# Designing a minibinder against a Phytophthora infestans PX domain protein

This site on a PX domain-containing protein from Phytophthora infestans mixes aromatic and aliphatic side chains with arginines and lysines. A binder has to cover the oily surface while leaving nearby charges either paired or in contact with water. The starting design is a three-helix minibinder of 63 residues.

Target sequence: MYKVIRQNPSSKHAVARPQWDPVVSLSKIDHVEIHHTRVRDGVVFYKVEVYLKPPTDLPLTHKEPDYVVMRRFSDFDLLRRHAAQHARCEVVGACRYCDRFRWFMLHCYKQPKTIVKLCTSVETRRKILERFLNRMIDLAVADERAALGAPRICQCPGARAIPILVDQFMRKRNVV

Starting binder: NNMTFEEIVEWIENLTPEERQQLFAFIKQWDPDFNPETVEDIEDLAQYFGFVLFLMEMEEAAQ

Structure prediction before any mutation:
């Protein structure tokens, strides 16, 4: 039994959105890779290499990233924190979008005493952050397209906010 | 099995000096800019450490 959600009379979903659509922007990303860090004034930046999907069915033939963003570890931490804050859907009925984010960001802290004794390599940490970021991008956009075929479409604040947060993290600012 | 955020906060509050140094050294592997003297809120530290724990758990599951 589908319940009519009181619609904004004009919705204006195409007009009211910003000059860019975060989901459309993020949907152009094929994946990211993190292979290097750079130190600038004692600050370590992860070099996030962004690979865009080809505009047609042409294969990805070059091995250079389309652009790069430089991010500190604390930027990744803030991204997760802010996404987690917004993945608290309080709209009537549970939303799959927020549930998938909460599941991904679920607190699974089994052995802190053992973990703090570990010494991880820089390469291992880069791979872990790469996988985290690719997953964040996938989750930010995948539920929007899946919702077109699903029986429920999430219109919660999380589905609006999280794509903006991830897109801002991925945005090429002033070249680096 | 899993610790809650509140349990992580309590665990941090009860660290010995040696355990505290281990925690800081571990965080600095991930964030060399981390300065324990600028930590104003134990809950903020717990969030930060919780992110690192999450990342390590994500890697373990991928193996």
């Amino acid at each position: 039994m589908y319940k009519v959600i009181r619609q904004n009379p004009s919705s204006k979903h195409a007009v009211a959105r910003p000059q860019w659509d975060p989901v459309v922007s993020l949907s152009k990303i094929d994946h990211v890779e993190i292979h290097h860090t750079r130190v600038r004034d004692g600050v370590v930046f992860y070099k996030v290499e962004v690979y865009l999907k080809p505009p047609t069915d042409l294969p990805l033939t070059h091995k250079e990233p389309d652009y790069v963003v430089m991010r500190r570890f604390s930027d990744f931490d803030l991204l997760r924190r802010h996404a987690a804050q917004h993945a608290r859907c309080e709209v009537v009925g549970a939303c799959r979008y927020c549930d998938r984010f909460r599941w991904f960001m679920l607190h699974c802290y089994k052995q802190p005493k053992t973990i703090v004794k570990l010494c991880t390599s820089v390469e291992t940490r880069r791979k872990i952050l790469e996988r985290f970021l690719n997953r964040m991008i996938d989750l930010a956009v995948a539920d929007e397209r899946a919702a077109l075929g699903a029986p429920r479409i999430c219109q919660c604040p999380g589905a609006r906010a999280i794509p903006i947060l991830v897109d801002q993290f991925m945005r090429k600012r002033n070249v680096v | 099995n899993n610790m809650t955020f509140e349990e992580i906060v309590e665990w941090i509050e009860n660290l010995t000096p040696e355990e505290r140094q281990q925690l800081f050294a571990f965080i600095k592997q991930w964030d060399p800019d981390f300065n324990p003297e600028t930590v104003e809120d134990i809950e903020d530290l717990a969030q930060y450490f919780g992110f690192v724990l999450f990342l390590m758990e994500m890697e373990e599951a991928a193996q």

Structures and binding changes alike are computed rather than measured, and reflect how a structure prediction model rates each variant's interface. Each mutant is made from and compared with the template, the best design so far. Residues belong to the binder unless marked as the target's.

## The rim near target I115

The first mutant combines N35D and E60W, at positions with no stable hold on the target. Predicted affinity rises, and this becomes the template. D35 makes no lasting contact, but W60 lies against target I115 and L118, so covering those aliphatic side chains is the likelier source of the gain.

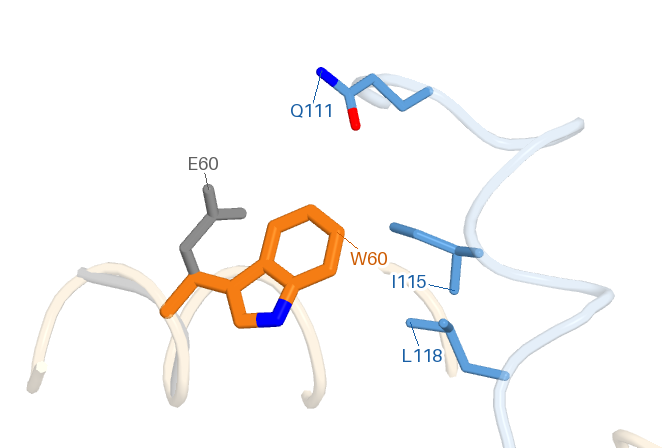
E60W near target Q111, I115 and L118, with the old side chain gray, the new one orange and target residues blue. Only one of the repeated predictions is pictured each time, with dashes for its possible hydrogen bonds; the text goes by what most predictions agree on, which may be fewer bonds.

I8L changes a residue resting on target Y109, and Q22E one that grazes target V116 and K117. Predicted affinity is about the same, so the template stays. L8 keeps the tyrosine contact, while E22 forms a salt bridge with target K117 that may be too exposed to add much.

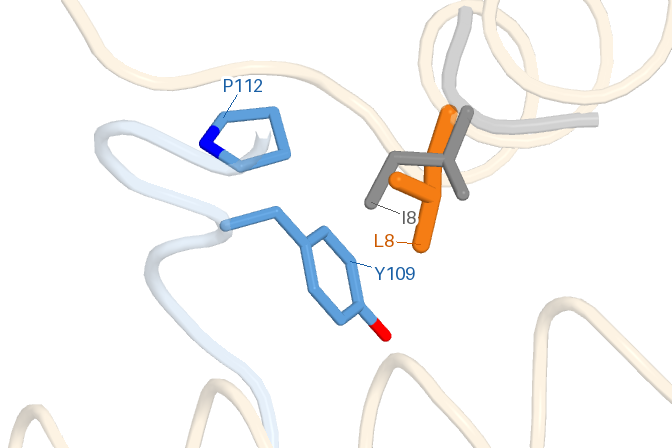
I8L beside target Y109 and P112.

## The aromatic patch at target F73 and F132

W30M, D33I, D44W and F54V come together. W30 lies on target F73, R125 and I128, and F54 on target R80, F104, H107 and F132. D33 and D44 pair with target R72 and R81, respectively. Predicted affinity falls steeply. The mutant cannot be placed reliably, so its contacts are unknown, but removing two packed rings and two salt bridges is a plausible cause.

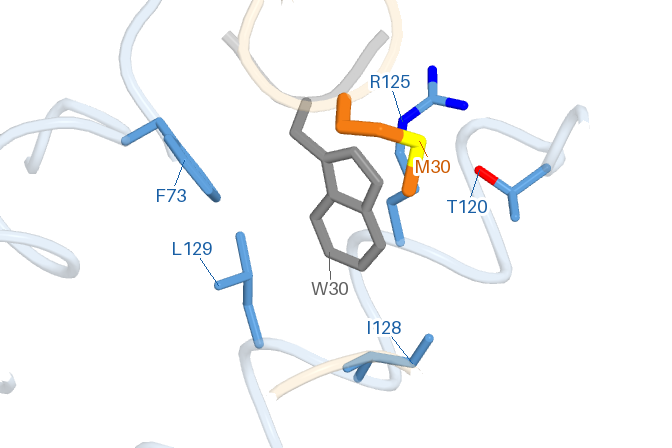
W30M laid onto the template's pose, with target F73, R125 and I128.

F26M, D44M, F54E and M58L also alter F54 and the bridge to target R81. In the template, F26 touches target I115 and V116, and M58 touches target F104, I128, R131 and F132. Predicted affinity hardly moves, and none is kept. M26 shifts to target L118 and C119, M44 disengages, and L58 retains both phenylalanine contacts. E54 gains a salt bridge to target R80 and a hydrogen bond to target Y109, which may compensate for the missing ring.

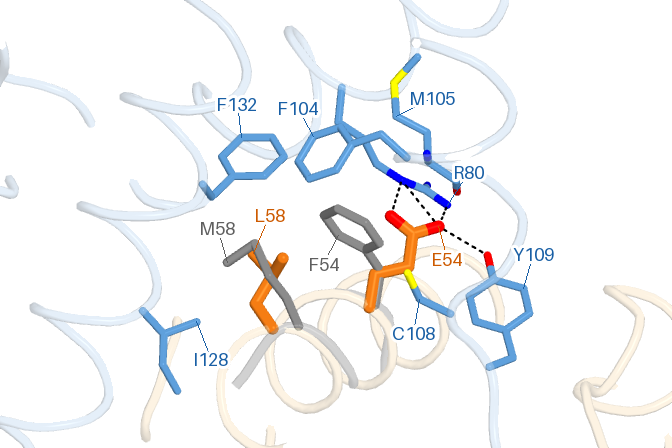
F54E and M58L among target R80, F104, Y109 and F132.

## The binder's N-terminus and third helix

The next mutant carries N2Y, I8L, M56I and E59Y. N2 touches target K110, I8 target Y109, and M56 target I115 and T120, while E59 lies on target I128 and pairs with target R131. It is predicted to bind better, and all four replacements enter the template. Y2 adds target C108, I56 moves to target L118, and Y59 stays on target I128 without the salt bridge. L8 keeps its contact and was part of a neutral mutant earlier, so packing by the other three seems more likely responsible.

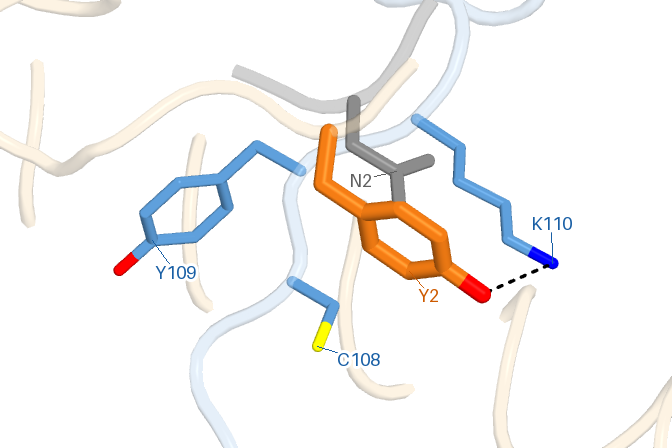
N2Y beside target C108, Y109 and K110.

In helix 3, Q47R and V52I replace residues lying against target R81 and F73, respectively. Predicted affinity is higher, and both are carried forward. Each keeps its partner, although R47 brings a like charge near target R81 and D44 loses its bridge there. The larger I52 may fit the target's ring more snugly, but the two effects cannot be separated.

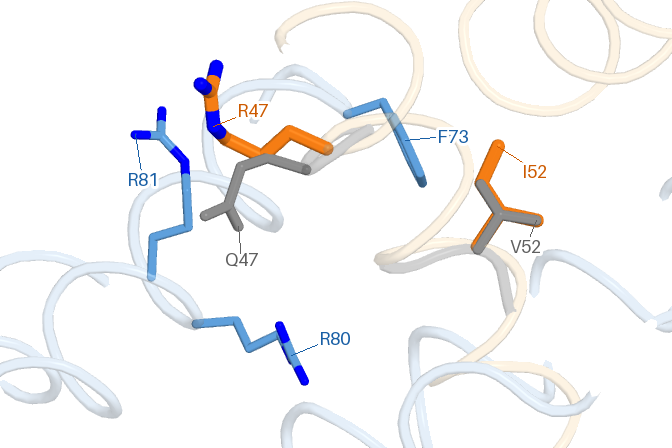
Q47R and V52I with target F73, R80 and R81.

N1H, F5Q, L23F and G50L follow. N1 has a backbone hydrogen bond with target Q111, F5 rests on target Y109, and L23 and G50 only brush target I115 and Y109. This mutant is predicted to bind worse. The backbone bond disappears, both Q5 and L8 are off target Y109, and F23 and L50 gain nothing. A loosened N-terminus probably explains the drop.

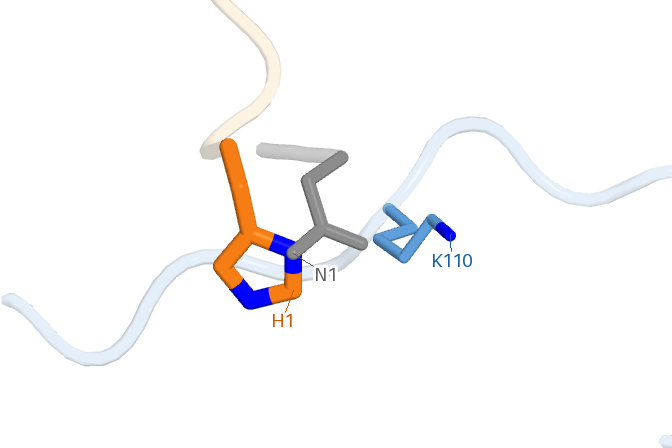
N1H near target K110.

Y48H, F54V, Y59Q and Q63N run from helix 3 into the tail. Y48 covers target F73, S74 and D77, and F54 the patch around target F104 and F132. Y59 lies on target I128 and R131, and Q63 skims that arginine. Predicted affinity is much lower. H48 disengages, V54 reaches only target R80 and Y109, Q59 keeps only target I128, and N63 remains marginal. Shrinking three aromatic side chains at once likely removes too much packing.

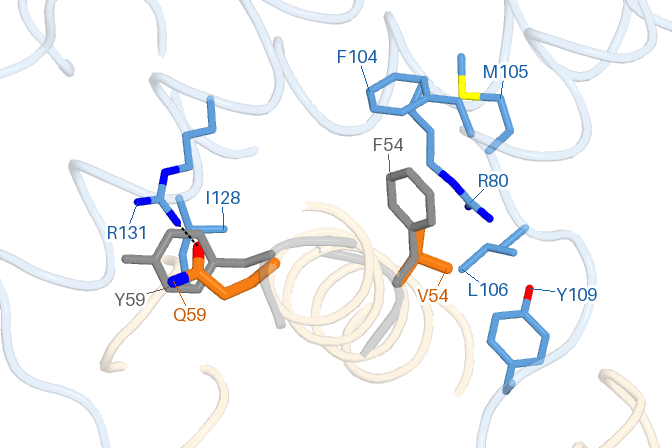
F54V and Y59Q with target R80, F104, Y109, I128 and R131.

## The flanks at target L118 and V44

F26Y adds a hydroxyl to a ring touching target I115, L118 and C119, while F49G removes a ring from target L118. Predicted affinity falls. Y26 keeps its neighbours and adds target V116, but G49 has no lasting contact, and Y48 leaves target S74 and D77. Glycine may leave a gap and weaken helix 3, though the hydroxyl could also carry a cost.

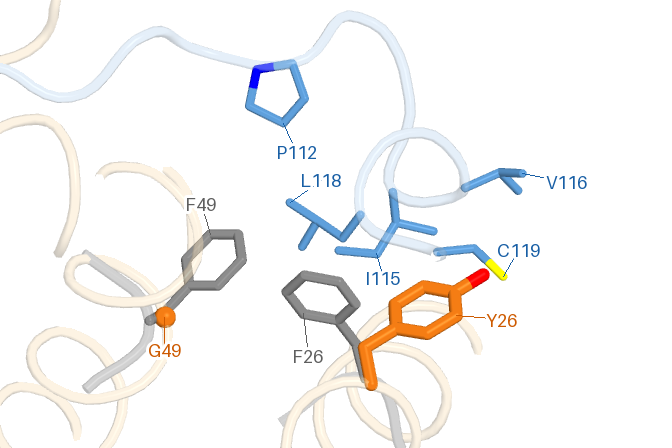
F26Y and F49G near target P112, I115, V116, L118 and C119.

Another mutant combines I12V, Q22E, D33N and D44E. I12 and D44 have no stable partner in this template, Q22 touches target I115, and D33 touches target V43 and hydrogen-bonds to the backbone of target V44. Predicted affinity rises, making this the template. N33 keeps that bond and adds packing on target V44, while E44 forms a salt bridge with target R81, perhaps through its longer reach. V12 and E22 make little or no contact, so positions 33 and 44 are the likelier contributors.

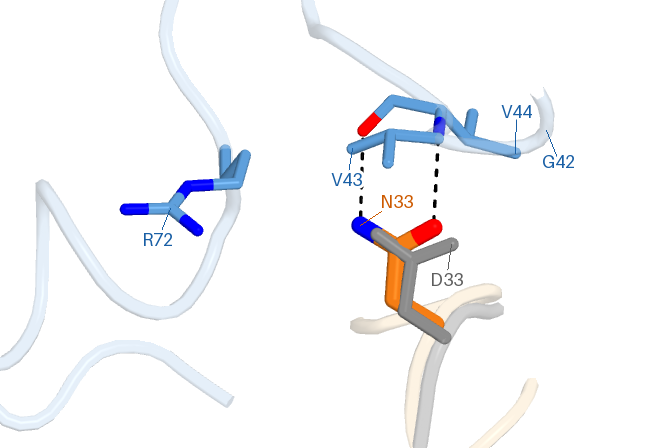
D33N beside target G42, V43, V44 and R72.

## The surface around target F73 and I128

F54Q and L55Q put amides on helix 3, where F54 meets target R80, F104, M105 and F132, and L55 meets target F73, I128, L129 and F132. The mutant is predicted to bind far worse. No dependable binding geometry emerges. Burying polar amides against this oily surface would presumably cost hydrogen bonds to water without replacing them.

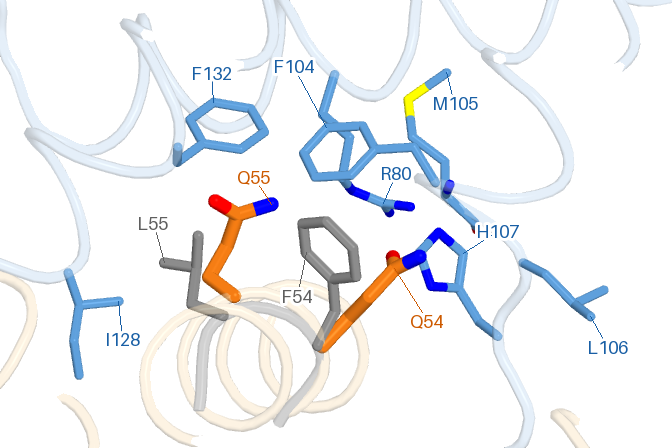
F54Q and L55Q laid onto the template's pose, with target R80, F104, I128 and F132.

W30D and R47E introduce two acids. W30 sits against target F73, R125 and I128, and R47 pairs with target D77 beside target R81. Predicted affinity falls sharply. D30 finds a salt bridge to target R72 and hydrogen bonds around target S74, while E47 loses the pairing with target D77. The new polar contacts apparently cannot repay the combined loss of the indole and that pair.

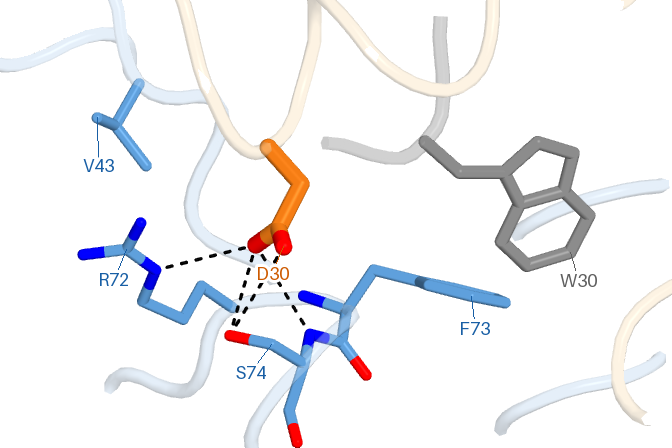
W30D with target V43, R72, F73 and S74, the old binder laid onto the new pose.

F24Y alters a residue with no regular target contact, and Y48I the ring over target F73, S74 and D77. Predicted affinity is essentially unchanged, and the template is retained. Y24 stays disengaged, I48 only grazes target D77, and E44 loses its salt bridge. Neither that ring nor that bridge appears indispensable.

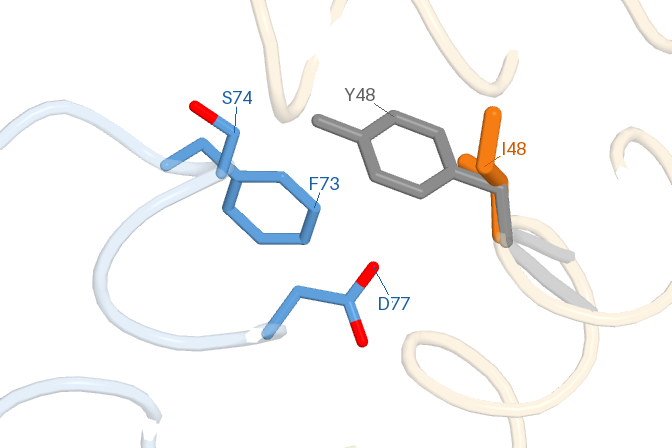
Y48I beside target F73, S74 and D77.

F5Y, D31N, P32K and Y48F change residues that touch target Y109, F73, V44 and the surface around S74, respectively. Predicted affinity is far lower. The binder shifts, none of the four new residues holds a contact, and the N-terminal backbone bonds to target Y109 and Q111 vanish. Losing the proline may reshape the binder's loop, but no replacement can be singled out.

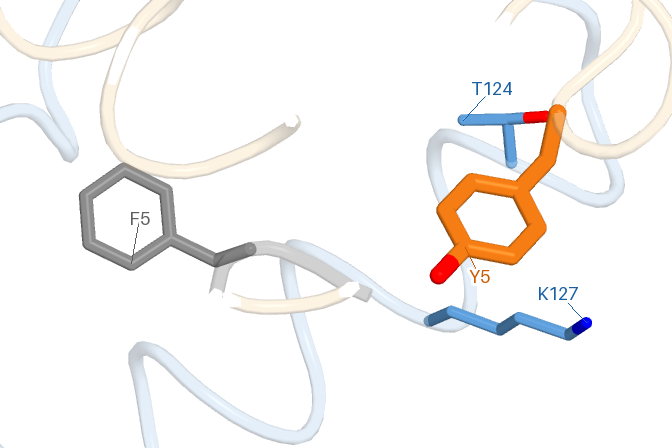
F5Y with target T124 and K127, the old binder laid onto the new pose.

M3K, Q29D, W30F and Y48W are tested together. M3 contacts target Y109 and Q111, Q29 hydrogen-bonds to target R125, and W30 and Y48 both lie on target F73. The result is a lower predicted affinity. K3 and F30 keep the same partners, but D29 loses the side-chain hydrogen bond, W48 leaves target D77, and E44 no longer bridges to target R81. Several small losses may add up.

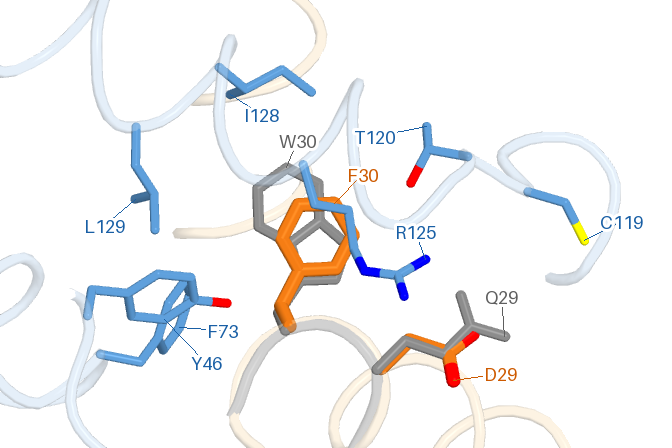
W30F and Q29D among target Y46, F73, R125 and I128.

L8M, N33S, F51L and Y59L span the interface. L8 touches target Y109, N33 target V43 and V44, and Y59 target K127, I128 and R131. F51 sits among target F73, F76, D77, R80 and F132. This combination is predicted to bind much worse. M8 keeps its contact, S33 trades target V44 for R72, and L59 retains only target I128. L51 no longer reaches target F76 or F132, suggesting that an underfilled aromatic pocket is part of the cost.

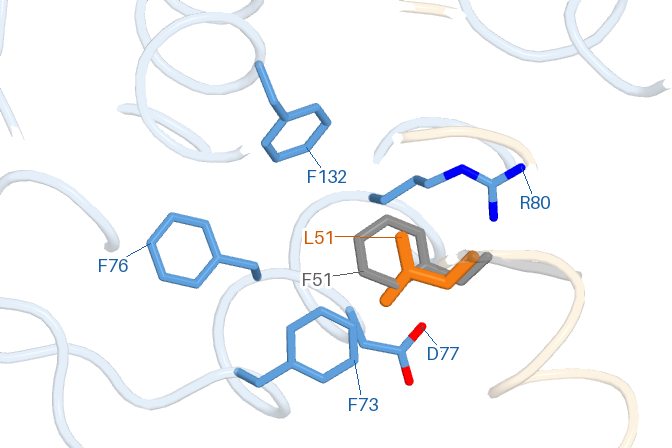
F51L among target F73, F76, D77, R80 and F132.

## The binder's second helix and adjoining loop

F26M replaces the ring on target I115, L118 and C119, and N33V the amide bonded to the backbone of target V44. Predicted affinity is lower. M26 loses target I115, and V33 touches only target V43. Because F26M appeared in a neutral mutant earlier, valine's inability to make the side-chain hydrogen bond is the likelier cause.

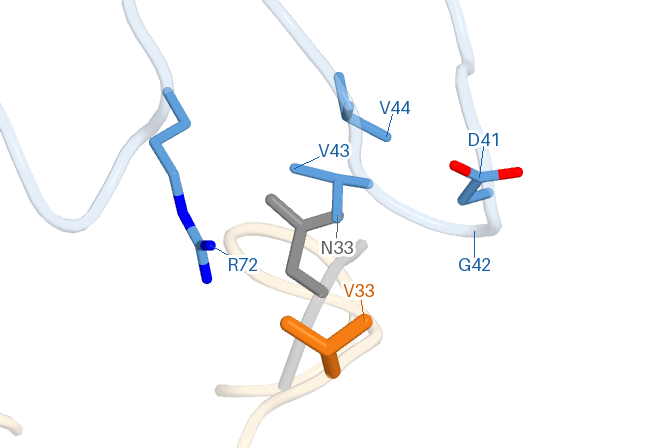
N33V beside target G42, V43, V44 and R72.

F5N, E22M, L23R and I52E alter F5 on target Y109, E22 and L23 beside target I115, and I52 on target F73. Predicted affinity falls a long way. N5 and M22 hold no contact, R23 and E52 merely brush target V116, and the N-terminal backbone bonds are lost. Putting polar or charged groups at three hydrophobic contacts probably accounts for this.

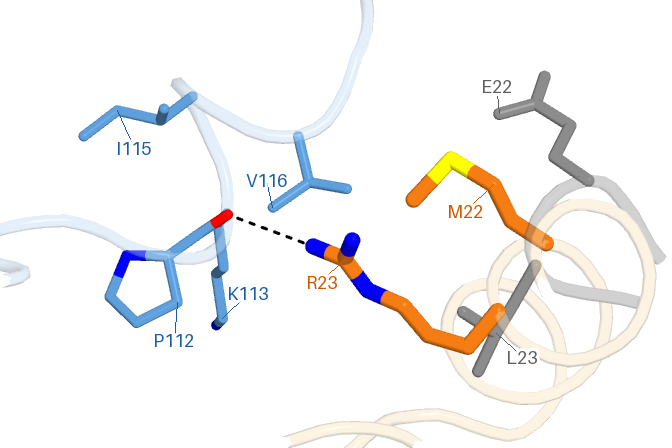
L23R and E22M near target P112, K113, I115 and V116.

## The whole interface

The best design is the template carrying N2Y, I8L, I12V, Q22E, D33N, N35D, D44E, Q47R, V52I, M56I, E59Y and E60W. It is predicted to bind far better than the starting binder, with a confidently modelled interface.

Final binder: NYMTFEELVEWVENLTPEERQELFAFIKQWDPNFDPETVEDIEELARYFGFILFLIEMYWAAQ

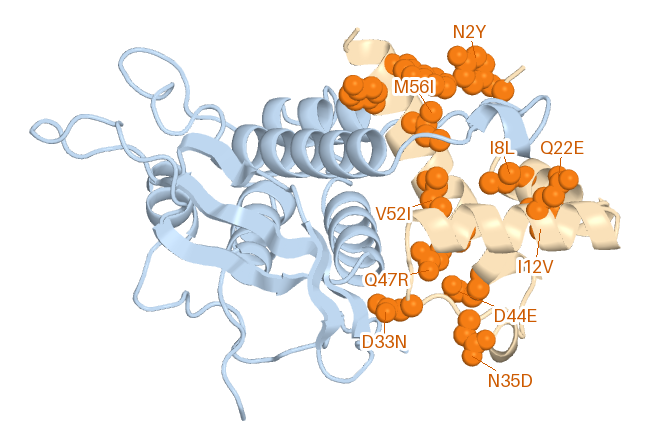
The final complex, with the target pale blue, the binder pale orange and side chains that differ from the start as orange spheres.

The predictions favor a hydrophobic centre, with W30, F51, I52, F54 and L55 covering the surface around target F73, I128 and F132. They also favor nonpolar side chains at positions 26 and 49 near target L118, and F5 and L8 on target Y109 beside the N-terminal backbone bonds. At the edges, the preferred design has a side chain at 33 that hydrogen-bonds to the backbone of target V44, with E44 and R47 paired to target R81 and D77.

Position 48 can accept isoleucine, and 54 accepted glutamate in one mutant where it paired with target R80. Since every mutant changes several positions, these preferences remain inferences. The predictions argue against shrinking several contact rings together, placing glycine at 49, disturbing the loop at 31 to 33, and putting unpaired polar groups into the hydrophobic centre.